# Fitting a minibinder to a Maricaulis acetyltransferase

A loop tryptophan, with its broad aromatic ring, was the landmark of this binding site on a GCN5-related N-acetyltransferase from Maricaulis. Around it lay a helix bearing leucine and glutamate, a strand and loop with acidic side chains, and a pair of tyrosines.

The target: MTPKAEAVGPSSAEALAALHARCFPHGWTAREIGSLLNLPGCIGLACRVDGQFVALALFRQALDEAELLTLATEPDFRRRGLADIILTSGETRLCDQGVARIFLEVSEKNPAAAALYKRAGYGEIARRKDYYRDGSDARVLEKWLRKDGQTGP

The starting minibinder, 88 residues long: SAALEALRRRARRRYGGEVERRFAEEERRLREEGVDPEDREAFVARVARLALHMLSRTGIKDEELRALDRRVEEELRAARFLKSLPRQ

Modelled complex:
């Protein structure tokens, strides 16, 4: 059975922060994730397996654009399509809410994430030099969302 | 940034290309002044304030202007908070 993405709110901040900390060396705290989920336009999506959150995406919409703030998958649950599922679910929800495009930043040293975004239809539009703590550049990626009958970029 | 692009498109849809041209000129002016484009808070604040001023002089309805002003304020608060988070 493939887990489905479900909407999450600030009441889940502790569990989501625990997941985030297992995924990133400088994971966000429960207070930070709770604050993010309270921002206007923020959409949190997560997947569960056996009652535990194993994947998380946070998006933030501003008018007809959105940004993917984070995409996390529990290390033991990677390579099972969970990131694809959560990303697609978020894109569908944002498109239904009138978002025309999504952008994100990804480390030049993260080829797994870059491959995911490329097959999901994101393209590089810019770079930010020395963006991350390890000195690596960020690739800025963009995807134009399509509604029935609309042309993408 | 997403917030800036959304503001620019809304202004163009409602008030035509002249407002868009003024946004572009203000962006150029900010770069000439040395404002870092990656400092989202400062950049958004400067461009948004100009946009609100220009729109207030084009006959925009008061309730639309107040709604836009609230959205800009929200975006500035969000930009400041997002700037404070560890980068992923």
């Amino acid at each position: 059975m493939t887990p489905k993405a479900e909407a999450v709110g600030p009441s889940s901040a502790e569990a989501l922060a625990a997941l985030h900390a297992r995924c990133f060396p400088h994971g966000w705290t429960a207070r930070e994730i709770g604050s993010l989920l309270n921002l206007p336009g923020c959409i949190g999506l997560a997947c569960r397996v056996d009652g535990q959150f194993v994947a998380l995406a946070l998006f933030r919409q501003a008018l007809d654009e959105a940004e993917l703030l984070t995409l996390a998958t529990e290390p033991d649950f990677r390579r099972r399509g969970l990131a694809d599922i959560i990303l697609t679910s978020g894109e569908t929800r944002l498109c239904d809410q009138g978002v025309a495009r999504i952008f994100l930043e990804v480390s030049e040293k993260n080829p797994a994430a870059a491959a995911l975004y490329k097959r999901a239809g994101y393209g590089e539009i810019a770079r930010r030099k020395d963006y991350y703590r390890d000195g690596s550049d960020a690739r800025v990626l963009e995807k134009w969302l399509r509604k029935d009958g609309q042309t993408g970029p | 940034s997403a917030a800036l692009e959304a503001l620019r498109r809304r202004a163009r849809r409602r008030y035509g290309g002249e407002v868009e041209r003024r946004f572009a000129e203000e962006e150029r002016r900010l770069r000439e002044e040395g404002v870092d484009p990656e400092d989202r808070e400062a950049f958004v604040a400067r461009v948004a304030r100009l946009a609100l001023h220009m729109l207030s002089r084009t006959g925009i309805k008061d309730e639309e202007l107040r709604a836009l002003d609230r959205r800009v304020e929200e975006e500035l608060r969000a930009a400041r908070f997002l700037k404070s988070l560890p980068r992923q």

All structures and outcomes here were computed, so they remain predictions that no measurement has verified. Each variant was made from the incumbent, the best design so far, and compared with it. Substitutions were always in the binder.

## 1. E26F and E74I

Following E26F and E74I, the binder was predicted to bind more tightly. In helix 4, E74 had only grazed the target's P40 and R60, whereas isoleucine settled against P40, a natural partner for a nonpolar side chain. Position 26, in helix 2, made no lasting contact before or after.

The pose also shifted. Binder A6 and R9 lost contacts, while helix 3 engaged: its D39 and R49 formed salt bridges with the target's R128 and E65, respectively, and its R46 met target A62. Neither substitution could be credited alone, and both were carried forward.

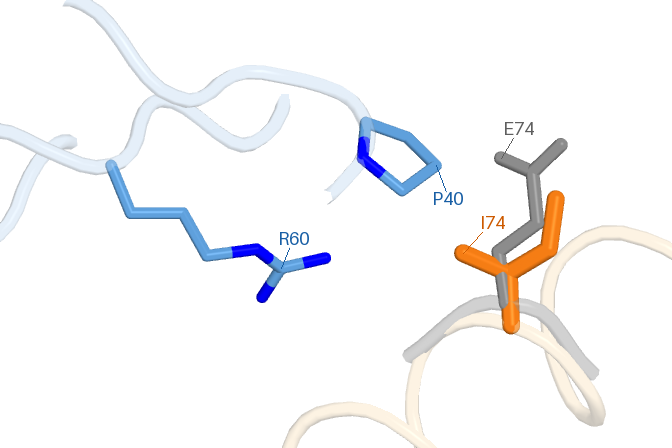
E74I beside target P40 and R60, with the old side chain gray, the new one orange and target residues blue. Only one of the repeated predictions is pictured each time, with dashes for its possible hydrogen bonds; the text follows the consensus of the predictions, so the two can differ.

## 2. L85D

Due to L85D, the modelled interaction was severely undermined. L85, in the binder's tail loop, had nestled against the target's W28, E32 and L36, and with aspartate no reliable pose emerged. A short, negative side chain probably suited neither the nonpolar surfaces nor the charge of E32. Leucine stayed.

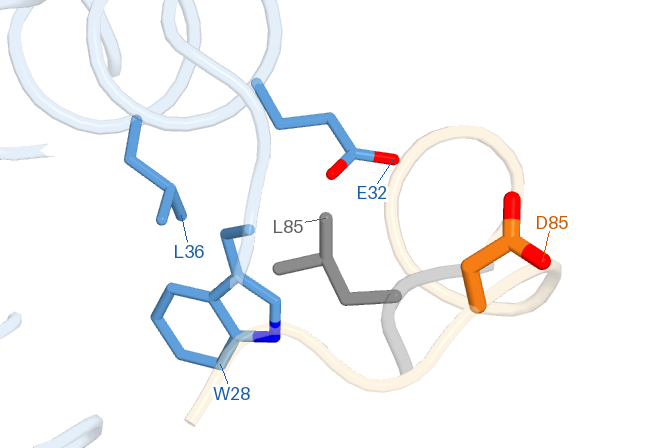
L85D laid onto the earlier design's pose, with target W28, E32 and L36.

## 3. D39Y

The D39Y variant lost predicted affinity. In helix 3, aspartate had paired with the target's R128, but tyrosine merely brushed target E67. Losing that charge pair likely cost more than a new salt bridge from binder R46 to E67 returned, and the incumbent stood.

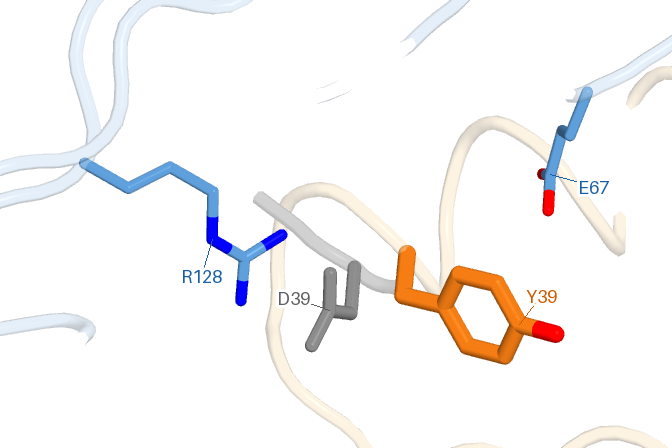
D39Y with target E67 and R128.

## 4. R87L

Following R87L, the complex was computed to be less stable. At this tail position, leucine still lay against the target's Y131 and Y132, but arginine's hydrogen bond to the Y131 backbone was gone. Nonpolar contact alone appeared insufficient, and arginine remained.

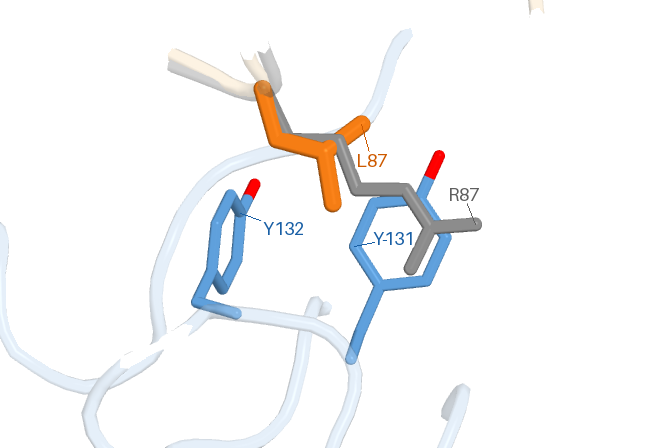
R87L with target Y131 and Y132.

## 5. E75P and P86K

Where E75P and P86K were made, expected affinity fell sharply, and the binder could not be placed with confidence. In the incumbent, E75 in helix 4 formed a salt bridge with target R60. P86, in the tail, touched target H26 and W28 and made a backbone hydrogen bond to W28. Proline could have disrupted the helix, and lysine could have loosened the tail, but their effects were inseparable. Both were dropped.

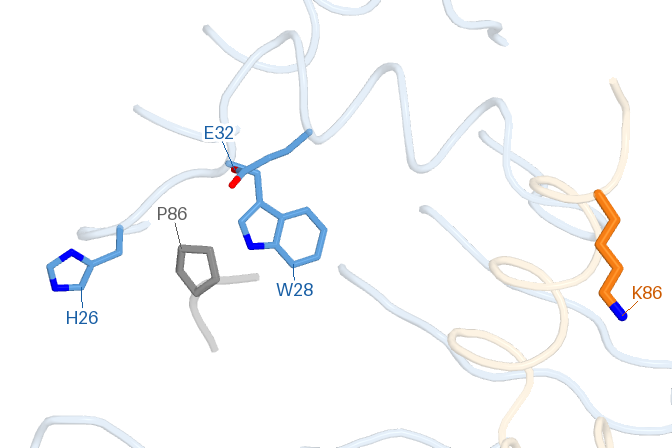
P86K laid onto the earlier design's pose, with target H26, W28 and E32.

## 6. L85M

Following L85M, the binder was predicted to bind less tightly. Methionine reached the same target residues as leucine, W28, E32 and L36, so local contacts did not explain the decline. Its flexibility may have contributed, as may a new approach between the positive charges of binder R71 and target R60. The incumbent was kept.

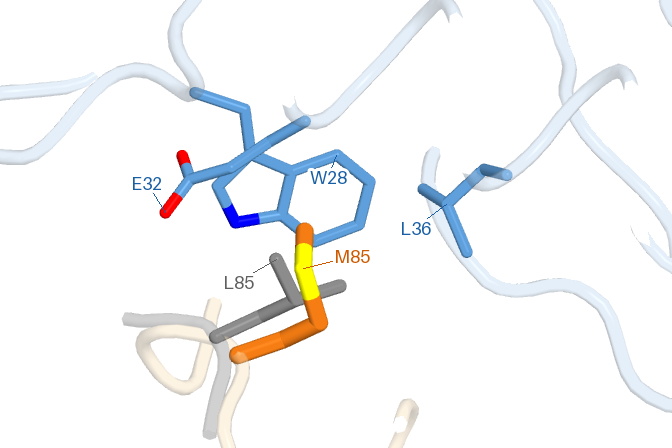
L85M with target W28, E32 and L36.

## 7. L85H

With L85H, the modelled strength of the interaction was essentially undisturbed. Histidine stayed against target W28 and E32, gave up L36 and added a hydrogen bond to E32. As the pose shifted, binder F81 traded target S35 and L39 for W28, and binder P86 traded target H26 for Y131 and Y132. Gains and losses seemed to balance, and the incumbent kept its leucine.

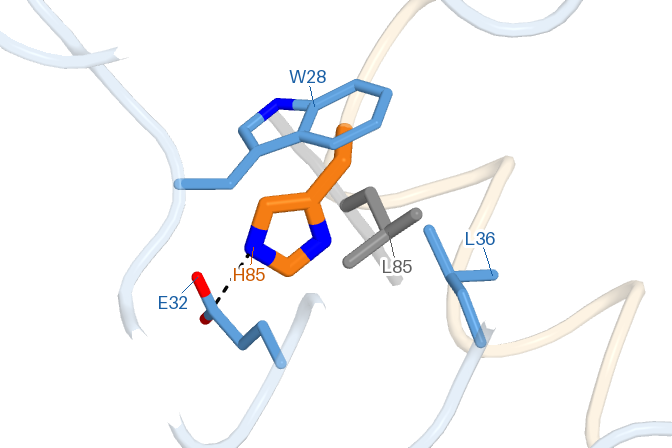
L85H with target W28, E32 and L36.

## 8. P86E

The P86E variant lost computed affinity. Glutamate retained the contact with target H26 and the backbone hydrogen bond to W28, and added a salt bridge to target R133, but no longer rested against W28. Binder R87 gained salt bridges to target E67 and E105 while losing its hydrogen bond to Y131. The new charge pairs apparently could not replace the original fit, so proline stayed.

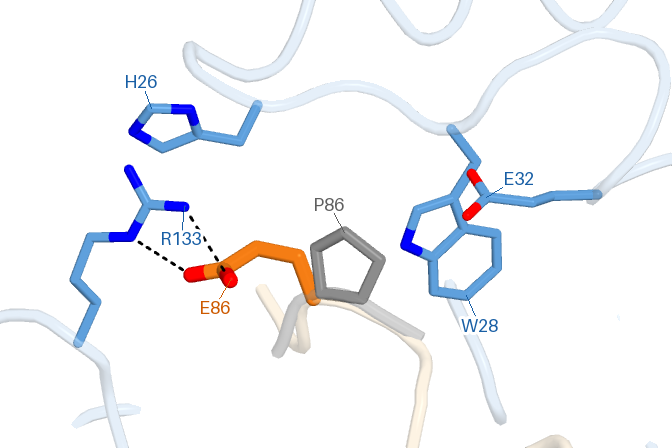
P86E with target H26, W28, E32 and R133.

## 9. I74V

Where I74V was made, predicted affinity declined. Valine, a carbon smaller than isoleucine, only skimmed the target's P40. This suggested that helix 4 needed enough nonpolar reach to meet that ring. Isoleucine was retained.

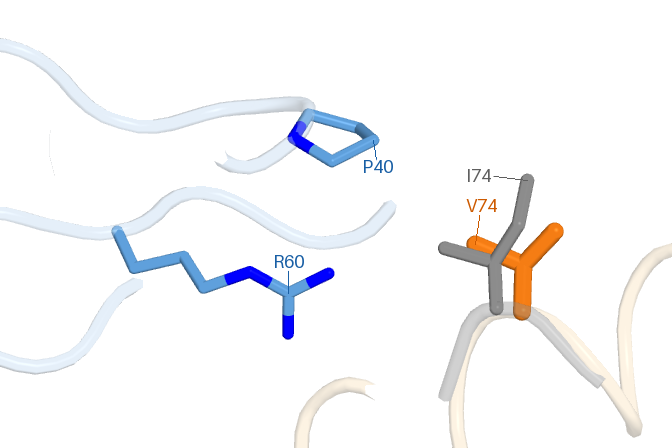
I74V with target P40 and R60.

## 10. R46M and F81Y

Following R46M and F81Y, the modelled complex was less stable. In helix 3, methionine preserved the contact with target A62. In helix 4, tyrosine kept target E32, S35 and L36 and hydrogen-bonded to the E32 backbone, but lost L39.

Elsewhere, binder R40 paired with target E67 and binder A42 met target F103, while binder Q88 lost its hydrogen bond to the backbone of target H26. Either substitution could have been responsible, and neither was kept.

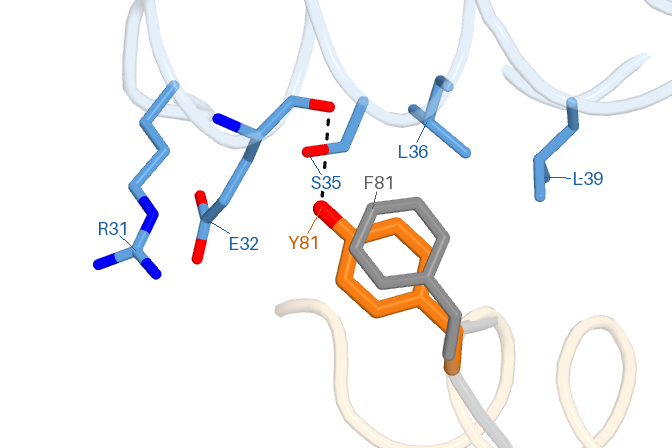
F81Y with target R31, E32, S35, L36 and L39.

## 11. P86F

Following P86F, the binder was expected to bind far less tightly. Proline's fit against target H26 and W28 gave way to no dependable pose. Together with P86E, this suggested that proline's compact, rigid ring shaped the tail in a way that neither charge nor aromatic bulk reproduced. The incumbent stood.

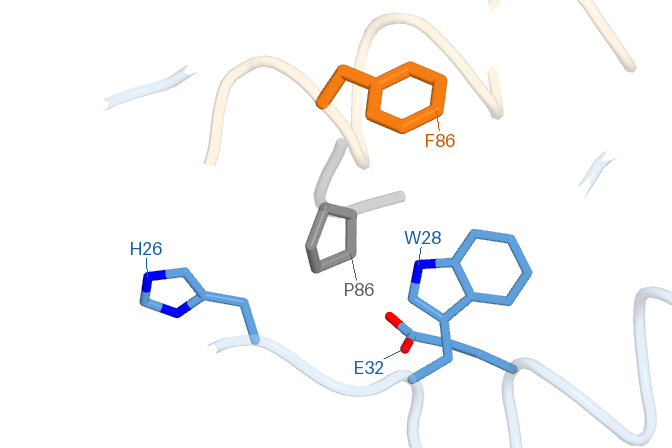
P86F laid onto the earlier design's pose, with target H26, W28 and E32.

## 12. A45R

Due to A45R, the predicted interaction was reinforced. Alanine in helix 3 had made no persistent contact, but arginine reached the target's E65 to form a salt bridge, apparently outweighing repulsion from nearby target R101. Binder R46 also gained a hydrogen bond to the backbone of target Q61, and binder L82 moved from target L69 to L39. This variant became the incumbent.

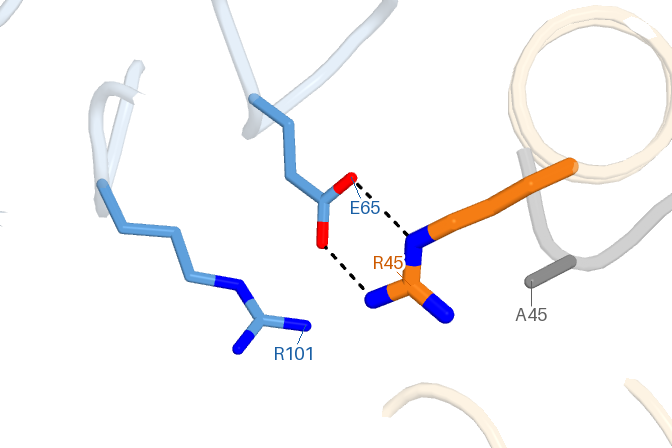
A45R with target E65 and R101.

## 13. D39E and R77P

The variant with D39E and R77P lost a great deal of predicted affinity. Despite keeping the charge, glutamate lost the salt bridge to target R128 and only grazed it and Y131. Binder R87 also moved away from R128. Position 77 had no regular target contact either way, but proline there may have distorted helix 4. The blame could not be divided, and both were discarded.

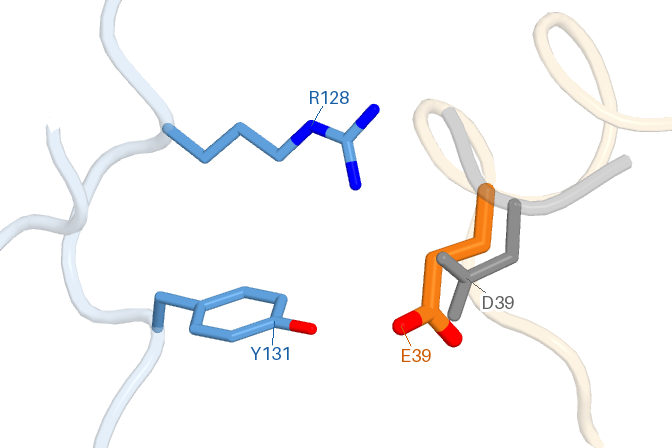
D39E with target R128 and Y131.

## 14. R45G and R87Y

Following R45G and R87Y, the computed complex was far less stable, with no trustworthy pose. The substitutions removed the arginine that paired with target E65 and the one that lay against target Y131 and Y132 and bonded to the Y131 backbone. Glycine also tends to weaken helices. Any of these could have mattered, and both arginines stayed.

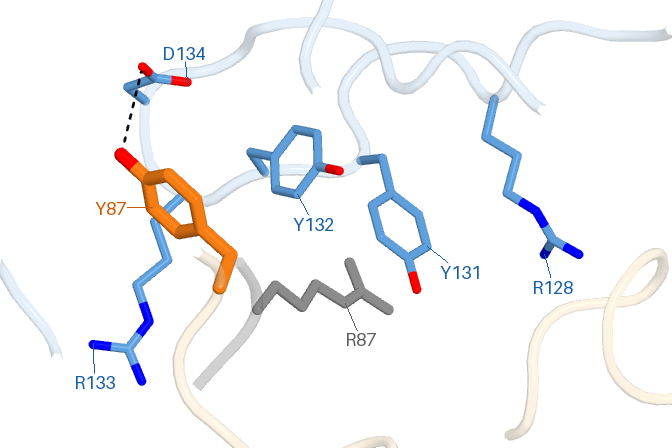
R87Y with target R128, Y131, Y132, R133 and D134.

## 15. L50F

Where L50F was made, modelled affinity dropped steeply. Leucine in helix 3 had leaned on target A62, whereas phenylalanine found no consistent partner. The pose shifted, breaking the salt bridges from binder D39 and R45 to target R128 and E65. The ring was probably too bulky for the earlier arrangement, and leucine remained.

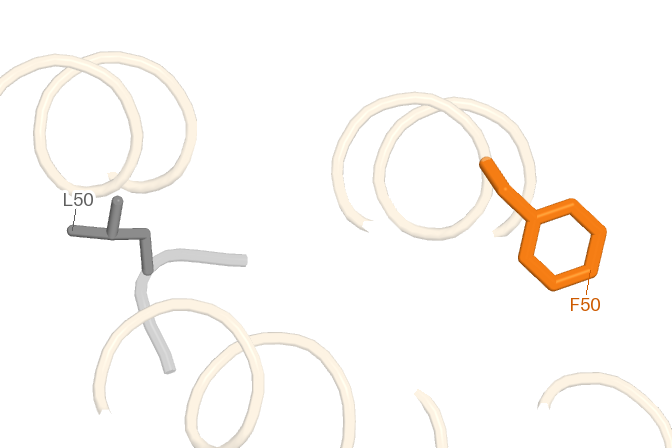
L50F with the old binder laid onto the new pose, and no target residue close enough to be drawn.

## 16. E64F

Following E64F, the binder was predicted to bind more tightly. Neither side chain at this helix 4 position made sustained contact with the target, so the contacts left the gain unexplained. The substitution was kept.

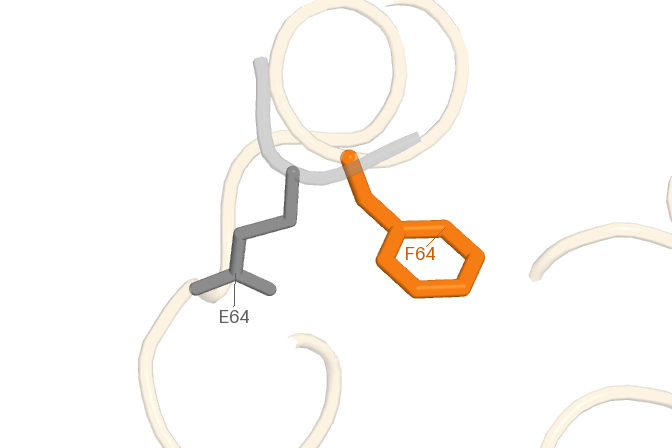
E64F, with no target residue close enough to be drawn.

## The resulting design

The best design carried E26F, A45R, E64F and E74I. It was predicted to be far better than the start, with a confidently modelled interface.

Its sequence: SAALEALRRRARRRYGGEVERRFAEFERRLREEGVDPEDREAFVRRVARLALHMLSRTGIKDEFLRALDRRVEIELRAARFLKSLPRQ

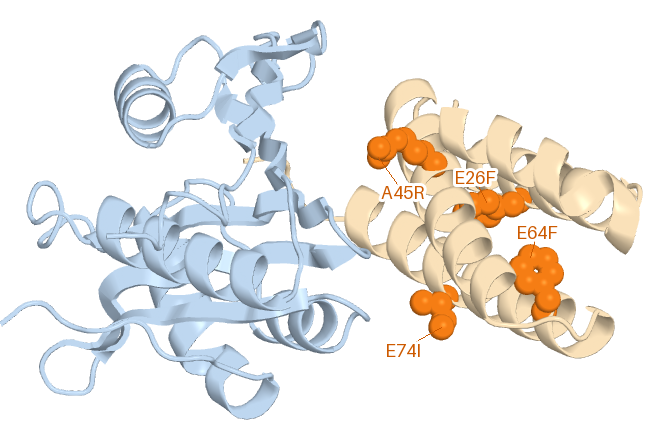
The final complex, with the target pale blue, the binder pale orange and side chains that differ from the start as orange spheres.

## What this target wanted

Around the target's W28, the predictions favored a closely fitted binder tail: proline at 86, leucine at 85 (histidine did about as well), and arginine at 87 to bond with the backbone of target Y131. Binder Q88 also touched W28 but was never varied.

On binder helix 4, they favored isoleucine at 74, large enough to reach target P40. Binder F81 covered the target's helix and binder E75 paired with target R60, though neither was changed alone. On helix 3, they favored complementary charges, with aspartate at 39 for target R128 and arginine at 45 for target E65. Binder R49 also engaged target D64 and E65, while leucine at 50 suited the surface around target A62 and L63.

The predictions disfavored aspartate or methionine at binder position 85, replacing proline at 86, leucine at 87, a smaller side chain at 74, and aromatic bulk at 39 or 50. Prolines in helix 4 were also suspect, although they appeared only alongside other substitutions.